Q: The target is leucyl aminopeptidase from Hyphomicrobiales, possibly a single domain of it: MAESILPQRQTPKLIVVAAFDRDEEGSLQAVYGPAEQQSEERAIRTAKALAGKHAGAIAWSREANPSIGEYGEPKTLFIGGDVPDME

The starting nanobody, numbered sequentially along its chain, is: EVQLVESGGGLVQPGGSLRLSCAASGFILSLMDMSWVRQAPGKGLEWIGRITFDGGTYYNPSLESLVTISRDNSKNTLYLQMNSLRAEDTATYYCARQRWGGGGGGLSGLAYWGQGTTVTVSS

In silico complex, binder last:
């Protein structure tokens, strides 16, 4: 059985989109966001639209516990075009 | 190259206030989680608090009433406001960036550190 009969506390998910353009030196600069989105589907749609207008866009989510400031591994939802090295 | 440069430290009297700055280069500040950490002379590292990429702030409970973390994304700069300073707040203060892959609370997952700025609280 995958589901537990005892409630498992679920951390909220933060879902975010950002978009980038290059400056005169060729460096990526954030020109949109990072901005929280209402759902993963909306984030993907928004990032796709932004990737058509900018050098690049990315959408991602991560599980978050904002009451204690702890965050899980990011899950990439969409990458289009040129996005910065996130490492 | 990721670089973090703290500034704004110095001598302050007990009860005073001070704002520290952390200038970031080589990455976009608004995409990353950032922490402030301090080290009193002869002591270990003490995590002060974190600002997450979405702008949320979280603090060491023992310091929460004394500190405020903020940032200015247009200047790629992180700030630490400290109030009601006491002698025990004398320390070197560091800003540090969280790894993208995440980490636990407190000091866990901090990958890039500045050189620190020294705050001395004394009469």
């Amino acid at each position: 059985m995958a589901e537990s009969i005892l409630p498992q506390r679920q951390t909220p998910k933060l879902i975010v989109v950002a978009a980038f353009d290059r400056d005169e030196e060729g460096s990526l600069q954030a020109v949109y966001g990072p901005a929280e989105q209402q759902s993963e589907e909306r984030a993907i749609r928004t990032a796709k639209a932004l990737a058509g207008k900018h050098a690049g866009a990315i959408a991602w989510s991560r599980e978050a516990n904002p009451s204690i400031g702890e965050y899980g591994e990011p899950k990439t939802l969409f990458i289009g075009g040129d996005v910065p090295d996130m490492e | 190259e990721v670089q973090l440069v703290e500034s704004g430290g110095g001598l302050v009297q007990p009860g005073g206030s001070l704002r520290l700055s952390c200038a970031a280069s080589g990455f976009i500040l608004s995409l990353m989680d950032m922490s402030w950490v301090r080290q009193a002379p002869g002591k270990g590292l003490e995590w002060i608090g974190r600002i997450t990429f979405d702008g949320g702030t979280y603090y060491n409970p023992s310091l929460e009433s004394l500190v405020t973390i903020s940032r200015d994304n247009s200047k790629n700069t992180l700030y630490l406001q400290m109030n009601s300073l006491r002698a025990e707040d004398t320390a070197t203060y560091y800003c540090a960036r969280q790894r993208w892959g995440g980490g636990g609370g407190g000091l866990s997952g901090l990958a890039y550190w500045g050189q620190g700025t020294t705050v001395t609280v004394s009469s």

All structures and effects of sequence changes here are inferred from computer predictions, not measured.

What does I28K+F53L do to the nanobody?

A: Predicted affinity falls sharply. In the starting design, I28 in CDR1 rests against target F20, Q29 and A30, while F53 in CDR2 lies on target strand residues L14, V16, W60 and R62. The variant cannot be placed reliably. A charged lysine may suit the surface around F20 poorly, but this step does not separate the two changes.

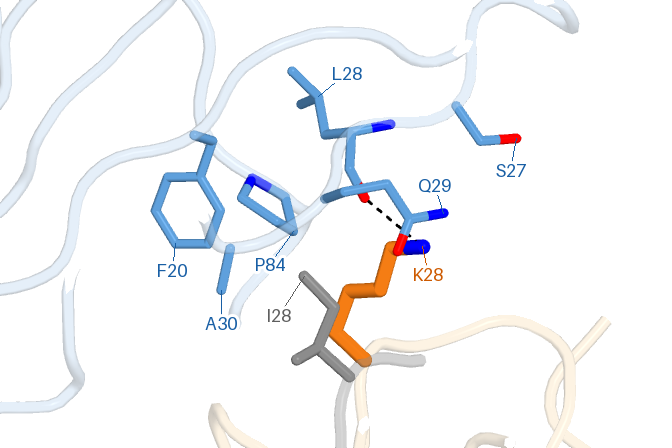
I28K near target F20, Q29 and A30, with the old side chain gray, the new one orange and target residues blue. The close-ups each come from a single predicted structure, whose polar contacts are dashed; only those that persist from model to model count as bonds in the text.

Q: Back on the starting design, what about I28V+S30G+R97S?

A: Computed binding goes far down, leaving the bound arrangement uncertain. Valine shortens I28, glycine removes the S30 side chain that touches target P34, and serine lacks the reach that lets R97 in CDR3 hydrogen-bond to the backbone of target E87. Any of these could contribute.

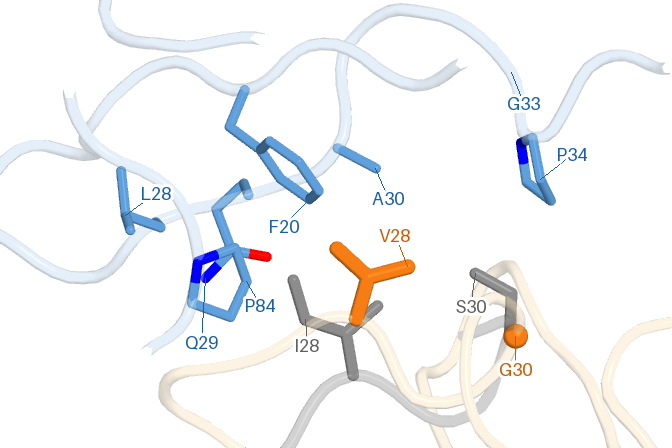
I28V and S30G beside target F20, Q29, A30 and P34.

Q: And I28S alone?

A: It is predicted to be strongly deleterious. No dependable pose emerges, but a small polar serine probably cannot replace isoleucine's hydrophobic contact with target F20. A need for nonpolar bulk here would also fit the steps containing lysine and valine.

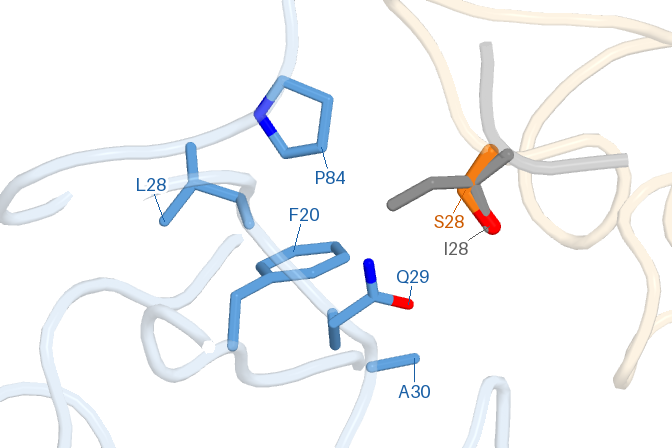
I28S with target F20, Q29 and A30.

Q: How does L31R, also in CDR1, fare?

A: It is predicted to destabilize the complex greatly. L31 sits among target F20, P34 and M86, all nonpolar. Arginine's placement is unresolved, though burying a charge in that patch is likely to be costly.

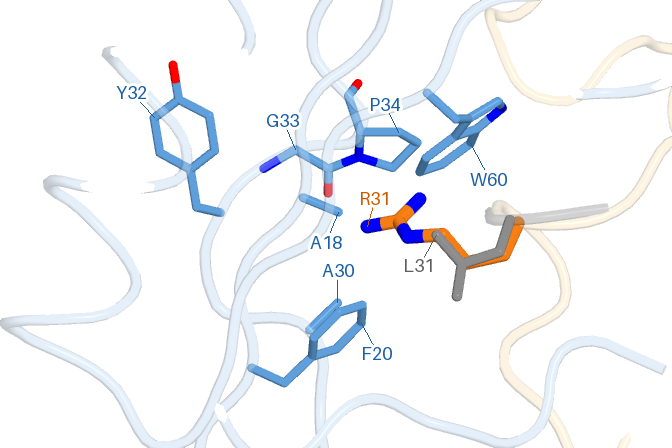
L31R laid onto the earlier design's pose, near target A18, F20, P34 and W60.

Q: What happens with D54L+W100P?

A: Predicted affinity falls. D54 in CDR2 touches target L14, and W100 in CDR3 spreads across target W60, P74 and M86. Proline removes that broad ring and constrains the loop backbone, a plausible cost, but with paired changes and no trustworthy structure the cause stays open.

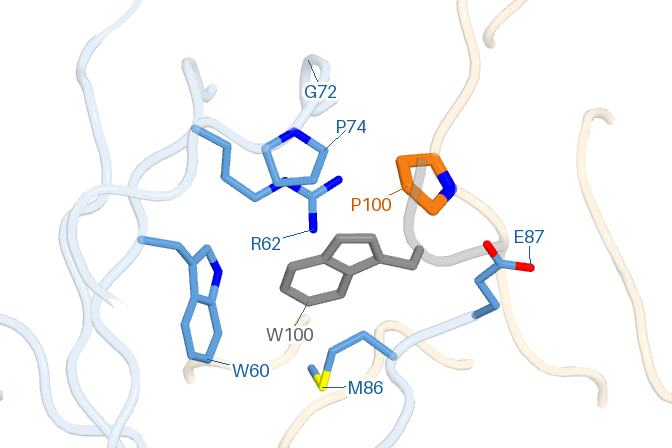
W100P overlaid on the earlier design's pose, with target W60, P74 and M86.

Q: What does W100L do by itself?

A: Computed binding drops steeply, and the nanobody has no well-defined position. Leucine is still hydrophobic, so the target's W60, P74 and M86 seem to call for something more, probably the size and flat face of tryptophan.

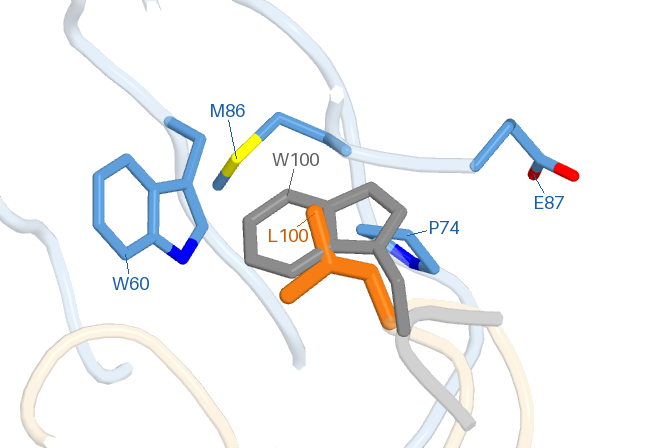
W100L among target W60, P74, M86 and E87.

Q: And the combination F53R+Y58D+W100P?

A: The prediction is a large loss of affinity, with no reliable pose. Binder Y58 in CDR2 normally hydrogen-bonds to the backbone of target P66 and lies along P66, I68 and G69. This step removes its ring along with those of F53 and W100, and adds charges where nonpolar surfaces meet. Their separate effects are unknown.

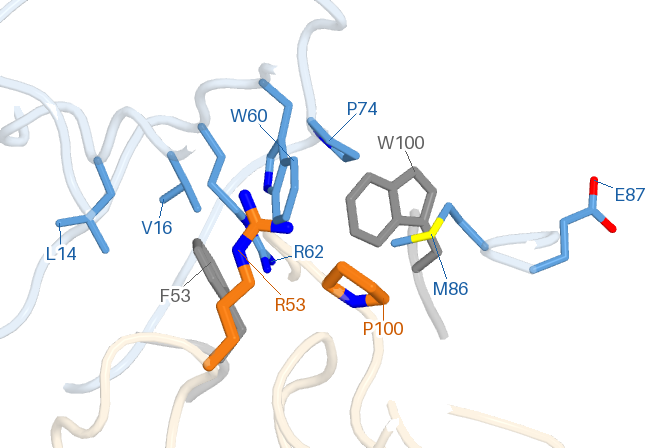
W100P and F53R laid onto the earlier design's pose, near target L14, V16, W60 and P74.

Q: What comes of Y58F+Y112N?

A: The pair is predicted to be deleterious. Phenylalanine keeps the ring of Y58 but lacks the hydroxyl for bonding to target P66. Y112 in CDR3 only grazes target E87, though it might also support its own loop. The new contacts are too uncertain to decide between these explanations.

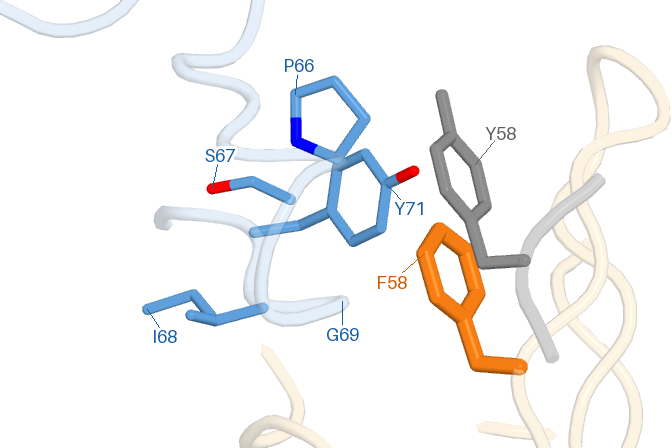
Y58F alongside target P66, S67, I68 and G69.

Q: How about M32L+W100Y+G101H?

A: Computed binding goes down, so the starting sequence remains the best design so far. In it, M32 contacts target M86, and G101 brushes target E73 and P74. The variant has no clear binding mode. Tyrosine may cover less surface than W100, or histidine may crowd the loop.

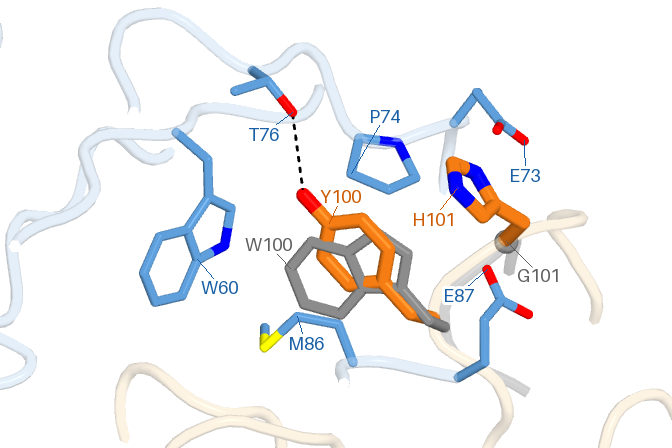
W100Y and G101H near target W60, E73, P74 and M86.

Q: What is the effect of L31W+D33E+W100L?

A: This step is predicted to destabilize the complex severely, and its geometry is unsettled. W100L already does comparable harm alone. Tryptophan may also overfill the space around L31, and glutamate may disturb the salt bridge from binder D33 to target R62, but neither can be judged here.

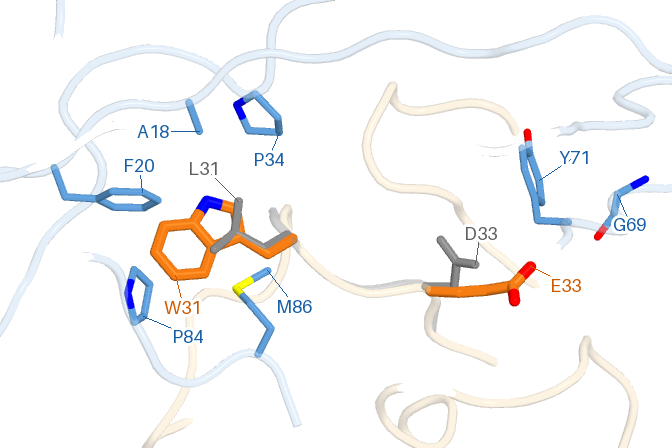
L31W and D33E overlaid on the earlier design's pose, with target F20, P34, Y71 and M86.

Q: What does M32Y+F53L give?

A: Predicted affinity rises, making this the best design so far. Where M32 simply rests against target M86, Y32 hydrogen-bonds to its backbone. L53 keeps contact with target L14, V16 and W60 but gives up R62, and binder D54 now lies near the like charge of target E36. The new hydrogen bond may help, although neither change is isolated. Since leucine is acceptable here, I28K looks the likelier problem in the first step.

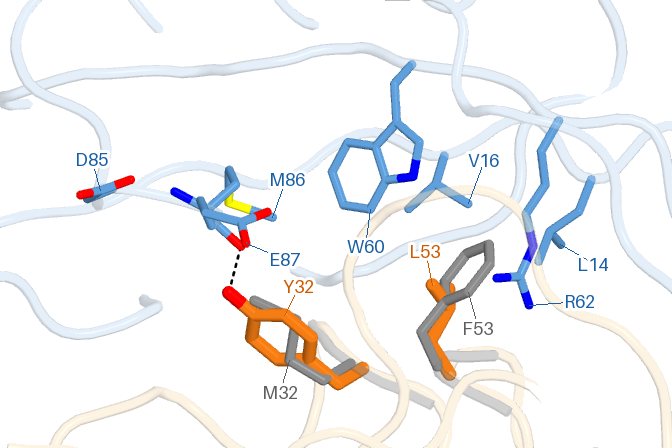
F53L and M32Y with target L14, V16, W60 and M86.

Q: With those two carried forward, what does G102R+G104P do in CDR3?

A: Computed binding goes down sharply. G102 skims the target from Y71 to P74, and G104 lightly touches target G69 and E70. The variant yields no credible pose. These glycines may matter because they let the loop bend and approach closely, which a bulky arginine or rigid proline could prevent.

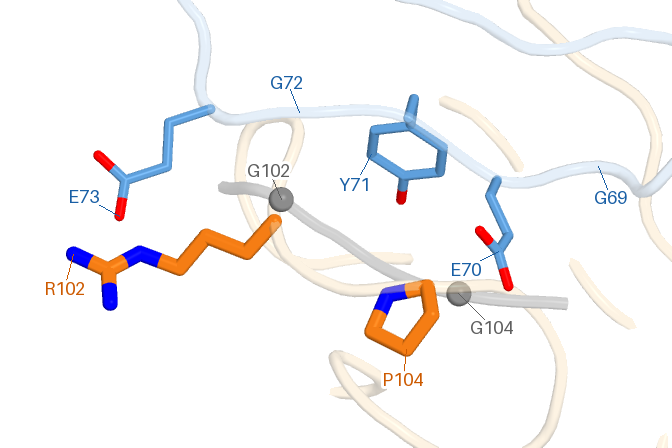
G102R and G104P beside the target stretch from G69 to E73.

Q: And R50Y+L53Y+G105D?

A: Together they are predicted to be highly deleterious. Beforehand, R50 in CDR2 and the backbone of G105 both hydrogen-bond to the backbone of target G69, while L53 meets target L14, V16 and W60. The changes could upset both bonds and push a hydroxyl into a nonpolar patch, but the variant's structure is too uncertain to tell.

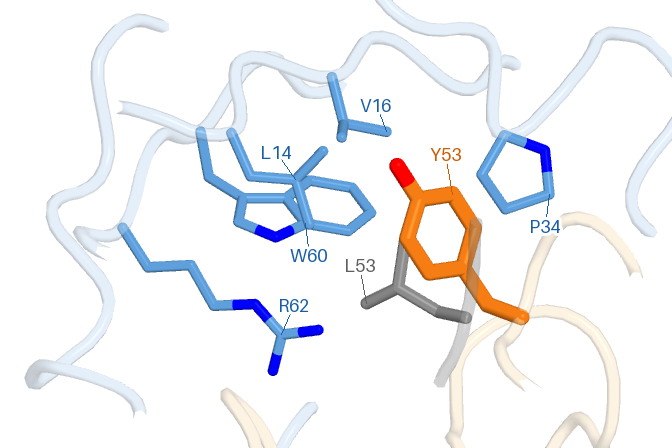
L53Y near target L14, V16, P34 and W60.

Q: Where does D54L+R99G+S108D lead?

A: Predicted affinity rises greatly, and this becomes the best design so far. L54 lies against target L14, A35 and E36, so it plausibly relieves the repulsion between D54 and E36 while adding packing. Binder R99 has no stable contact beforehand, G99 only brushes target R62, and position 108 makes no lasting contact either way.

The interface also shifts. Binder D33 trades its salt bridge with target R62 for packing and a hydrogen bond with Y71, and binder R50 bonds to the backbone of target P66. Binder T52 and L53 lose contact with target Y71 and L14, respectively. No single change can take the credit.

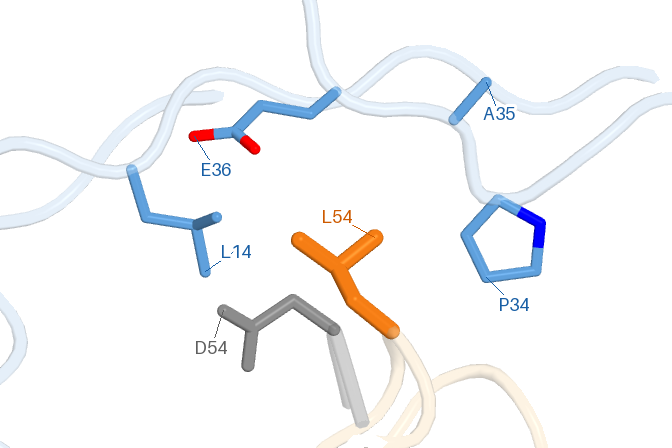
D54L with target L14, P34, A35 and E36.

Q: On that design, what does R50Y do alone?

A: It is predicted to destabilize the complex markedly. Tyrosine keeps the hydrogen bond to target P66, stops packing there, and instead packs and bonds with target Y71. Binder R97 even gains a salt bridge to target E87. However, binder D33, T52 and L53 lose their packing against target Y71, P66 and W60, respectively. Accommodating the ring may cost more than its new contacts return.

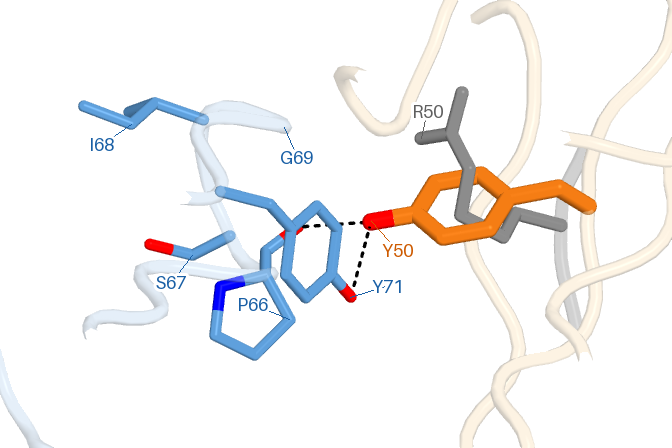
R50Y near target P66, I68, G69 and Y71.

Q: What about R50I+R97E?

A: Computed binding falls a long way. Neither new side chain keeps hold of the target, so the hydrogen bonds to the P66 and E87 backbones disappear, as does a backbone bond between binder G106 and target I68. Isoleucine's side chain cannot donate a hydrogen bond, and glutamate may be repelled by the target's acidic end.

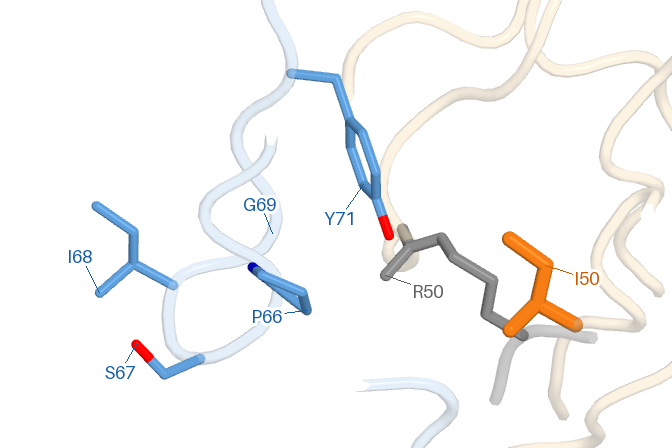
R50I beside target P66, I68 and Y71.

Q: What happens with G99R, which restores the original residue?

A: It is predicted to be beneficial, giving a new best design so far. Both glycine and arginine make only glancing contact with target R62, so the contacts do not explain it. The result suggests that the earlier gain comes from D54L, S108D or both, despite R99G.

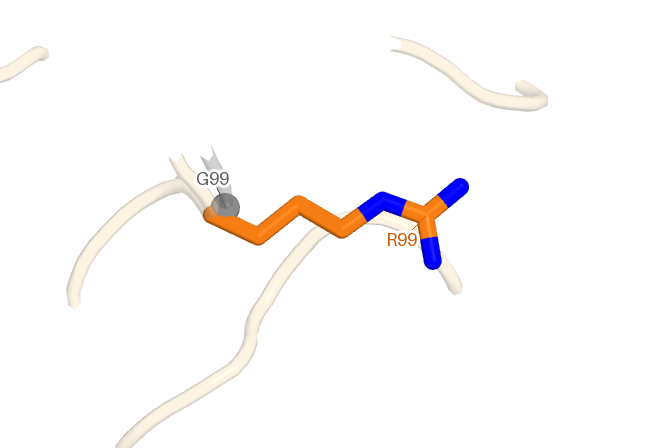
G99R, with no target residue close enough to be drawn.

Q: Keeping R99, how does Y58R+R97S+Y112T fare?

A: Predicted affinity drops heavily. R58 hydrogen-bonds to the backbone of target P66 but lacks tyrosine's packing on P66 and S67. Binder positions 97 and 112 lose their faint contacts around target E87. Binder D33 returns from target Y71 to R62, and binder L54 gains contact with target L14, while R50 loses its bond to target P66. The disturbance around P66 and Y71 may outweigh the gains.

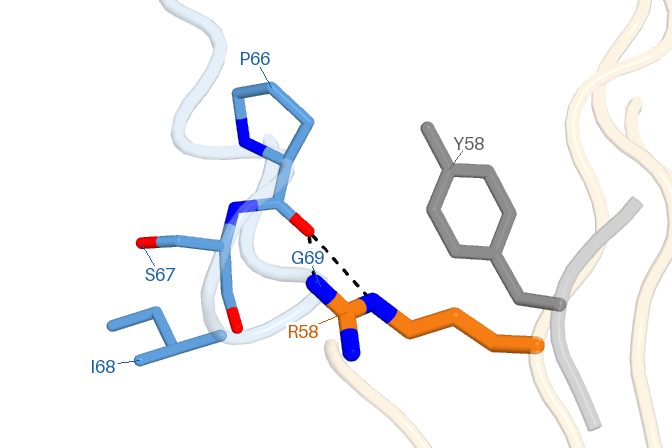
Y58R alongside target P66, S67, I68 and G69.

Q: And R97H alone?

A: Computed binding goes down. R97 only lightly touches target M86 and E87, histidine makes no persistent contact, and binder L53 slips off target W60. Arginine's length and positive charge may suit the target's acidic end, which also fits the steps containing serine or glutamate here.

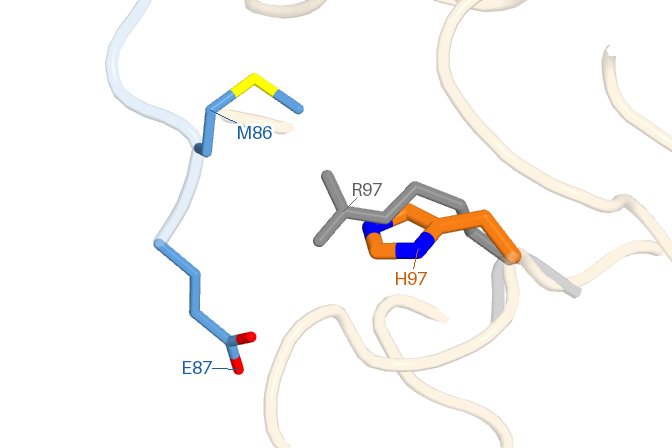
R97H near target M86 and E87.

Q: Which design is best overall?

A: The one carrying M32Y+F53L+D54L+S108D, whose predicted affinity is far above the start and whose interface is modelled with confidence: EVQLVESGGGLVQPGGSLRLSCAASGFILSLYDMSWVRQAPGKGLEWIGRITLLGGTYYNPSLESLVTISRDNSKNTLYLQMNSLRAEDTATYYCARQRWGGGGGGLDGLAYWGQGTTVTVSS

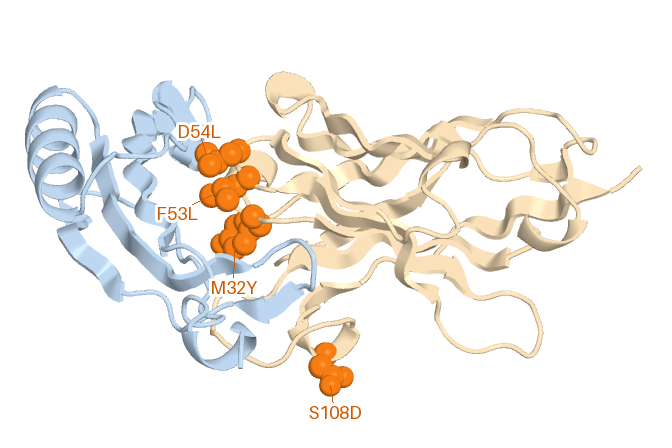
The whole final complex, with the target pale blue, the binder pale orange and side chains that differ from the start as orange spheres.

Q: What does this target want from a binder?

A: The predictions favor medium-sized hydrophobic side chains at binder I28 and L31, around target F20, and a broad tryptophan at binder position 100, against target W60, P74 and M86. They favor arginine at binder position 50, bonding to the backbone of target P66, and at 97, near the target's acidic end. Single changes support each of these, as well as arginine over glycine at 99.

Combined changes and modelled contacts point to binder Y32 bonding to target M86, D33 to target Y71, and Y58 lying on target P66. They also favor binder L53 against target V16 and W60, and an uncharged L54 beside target E36. The glycine-rich CDR3 seems best left flexible, since its backbone bonds to target R62, I68, Y71 and E73.

The predictions argue against polar or charged residues at binder positions 28 and 31, smaller side chains at 100, and bulk or rigidity among the CDR3 glycines. They also disfavor gaining a contact at the expense of the packing around it.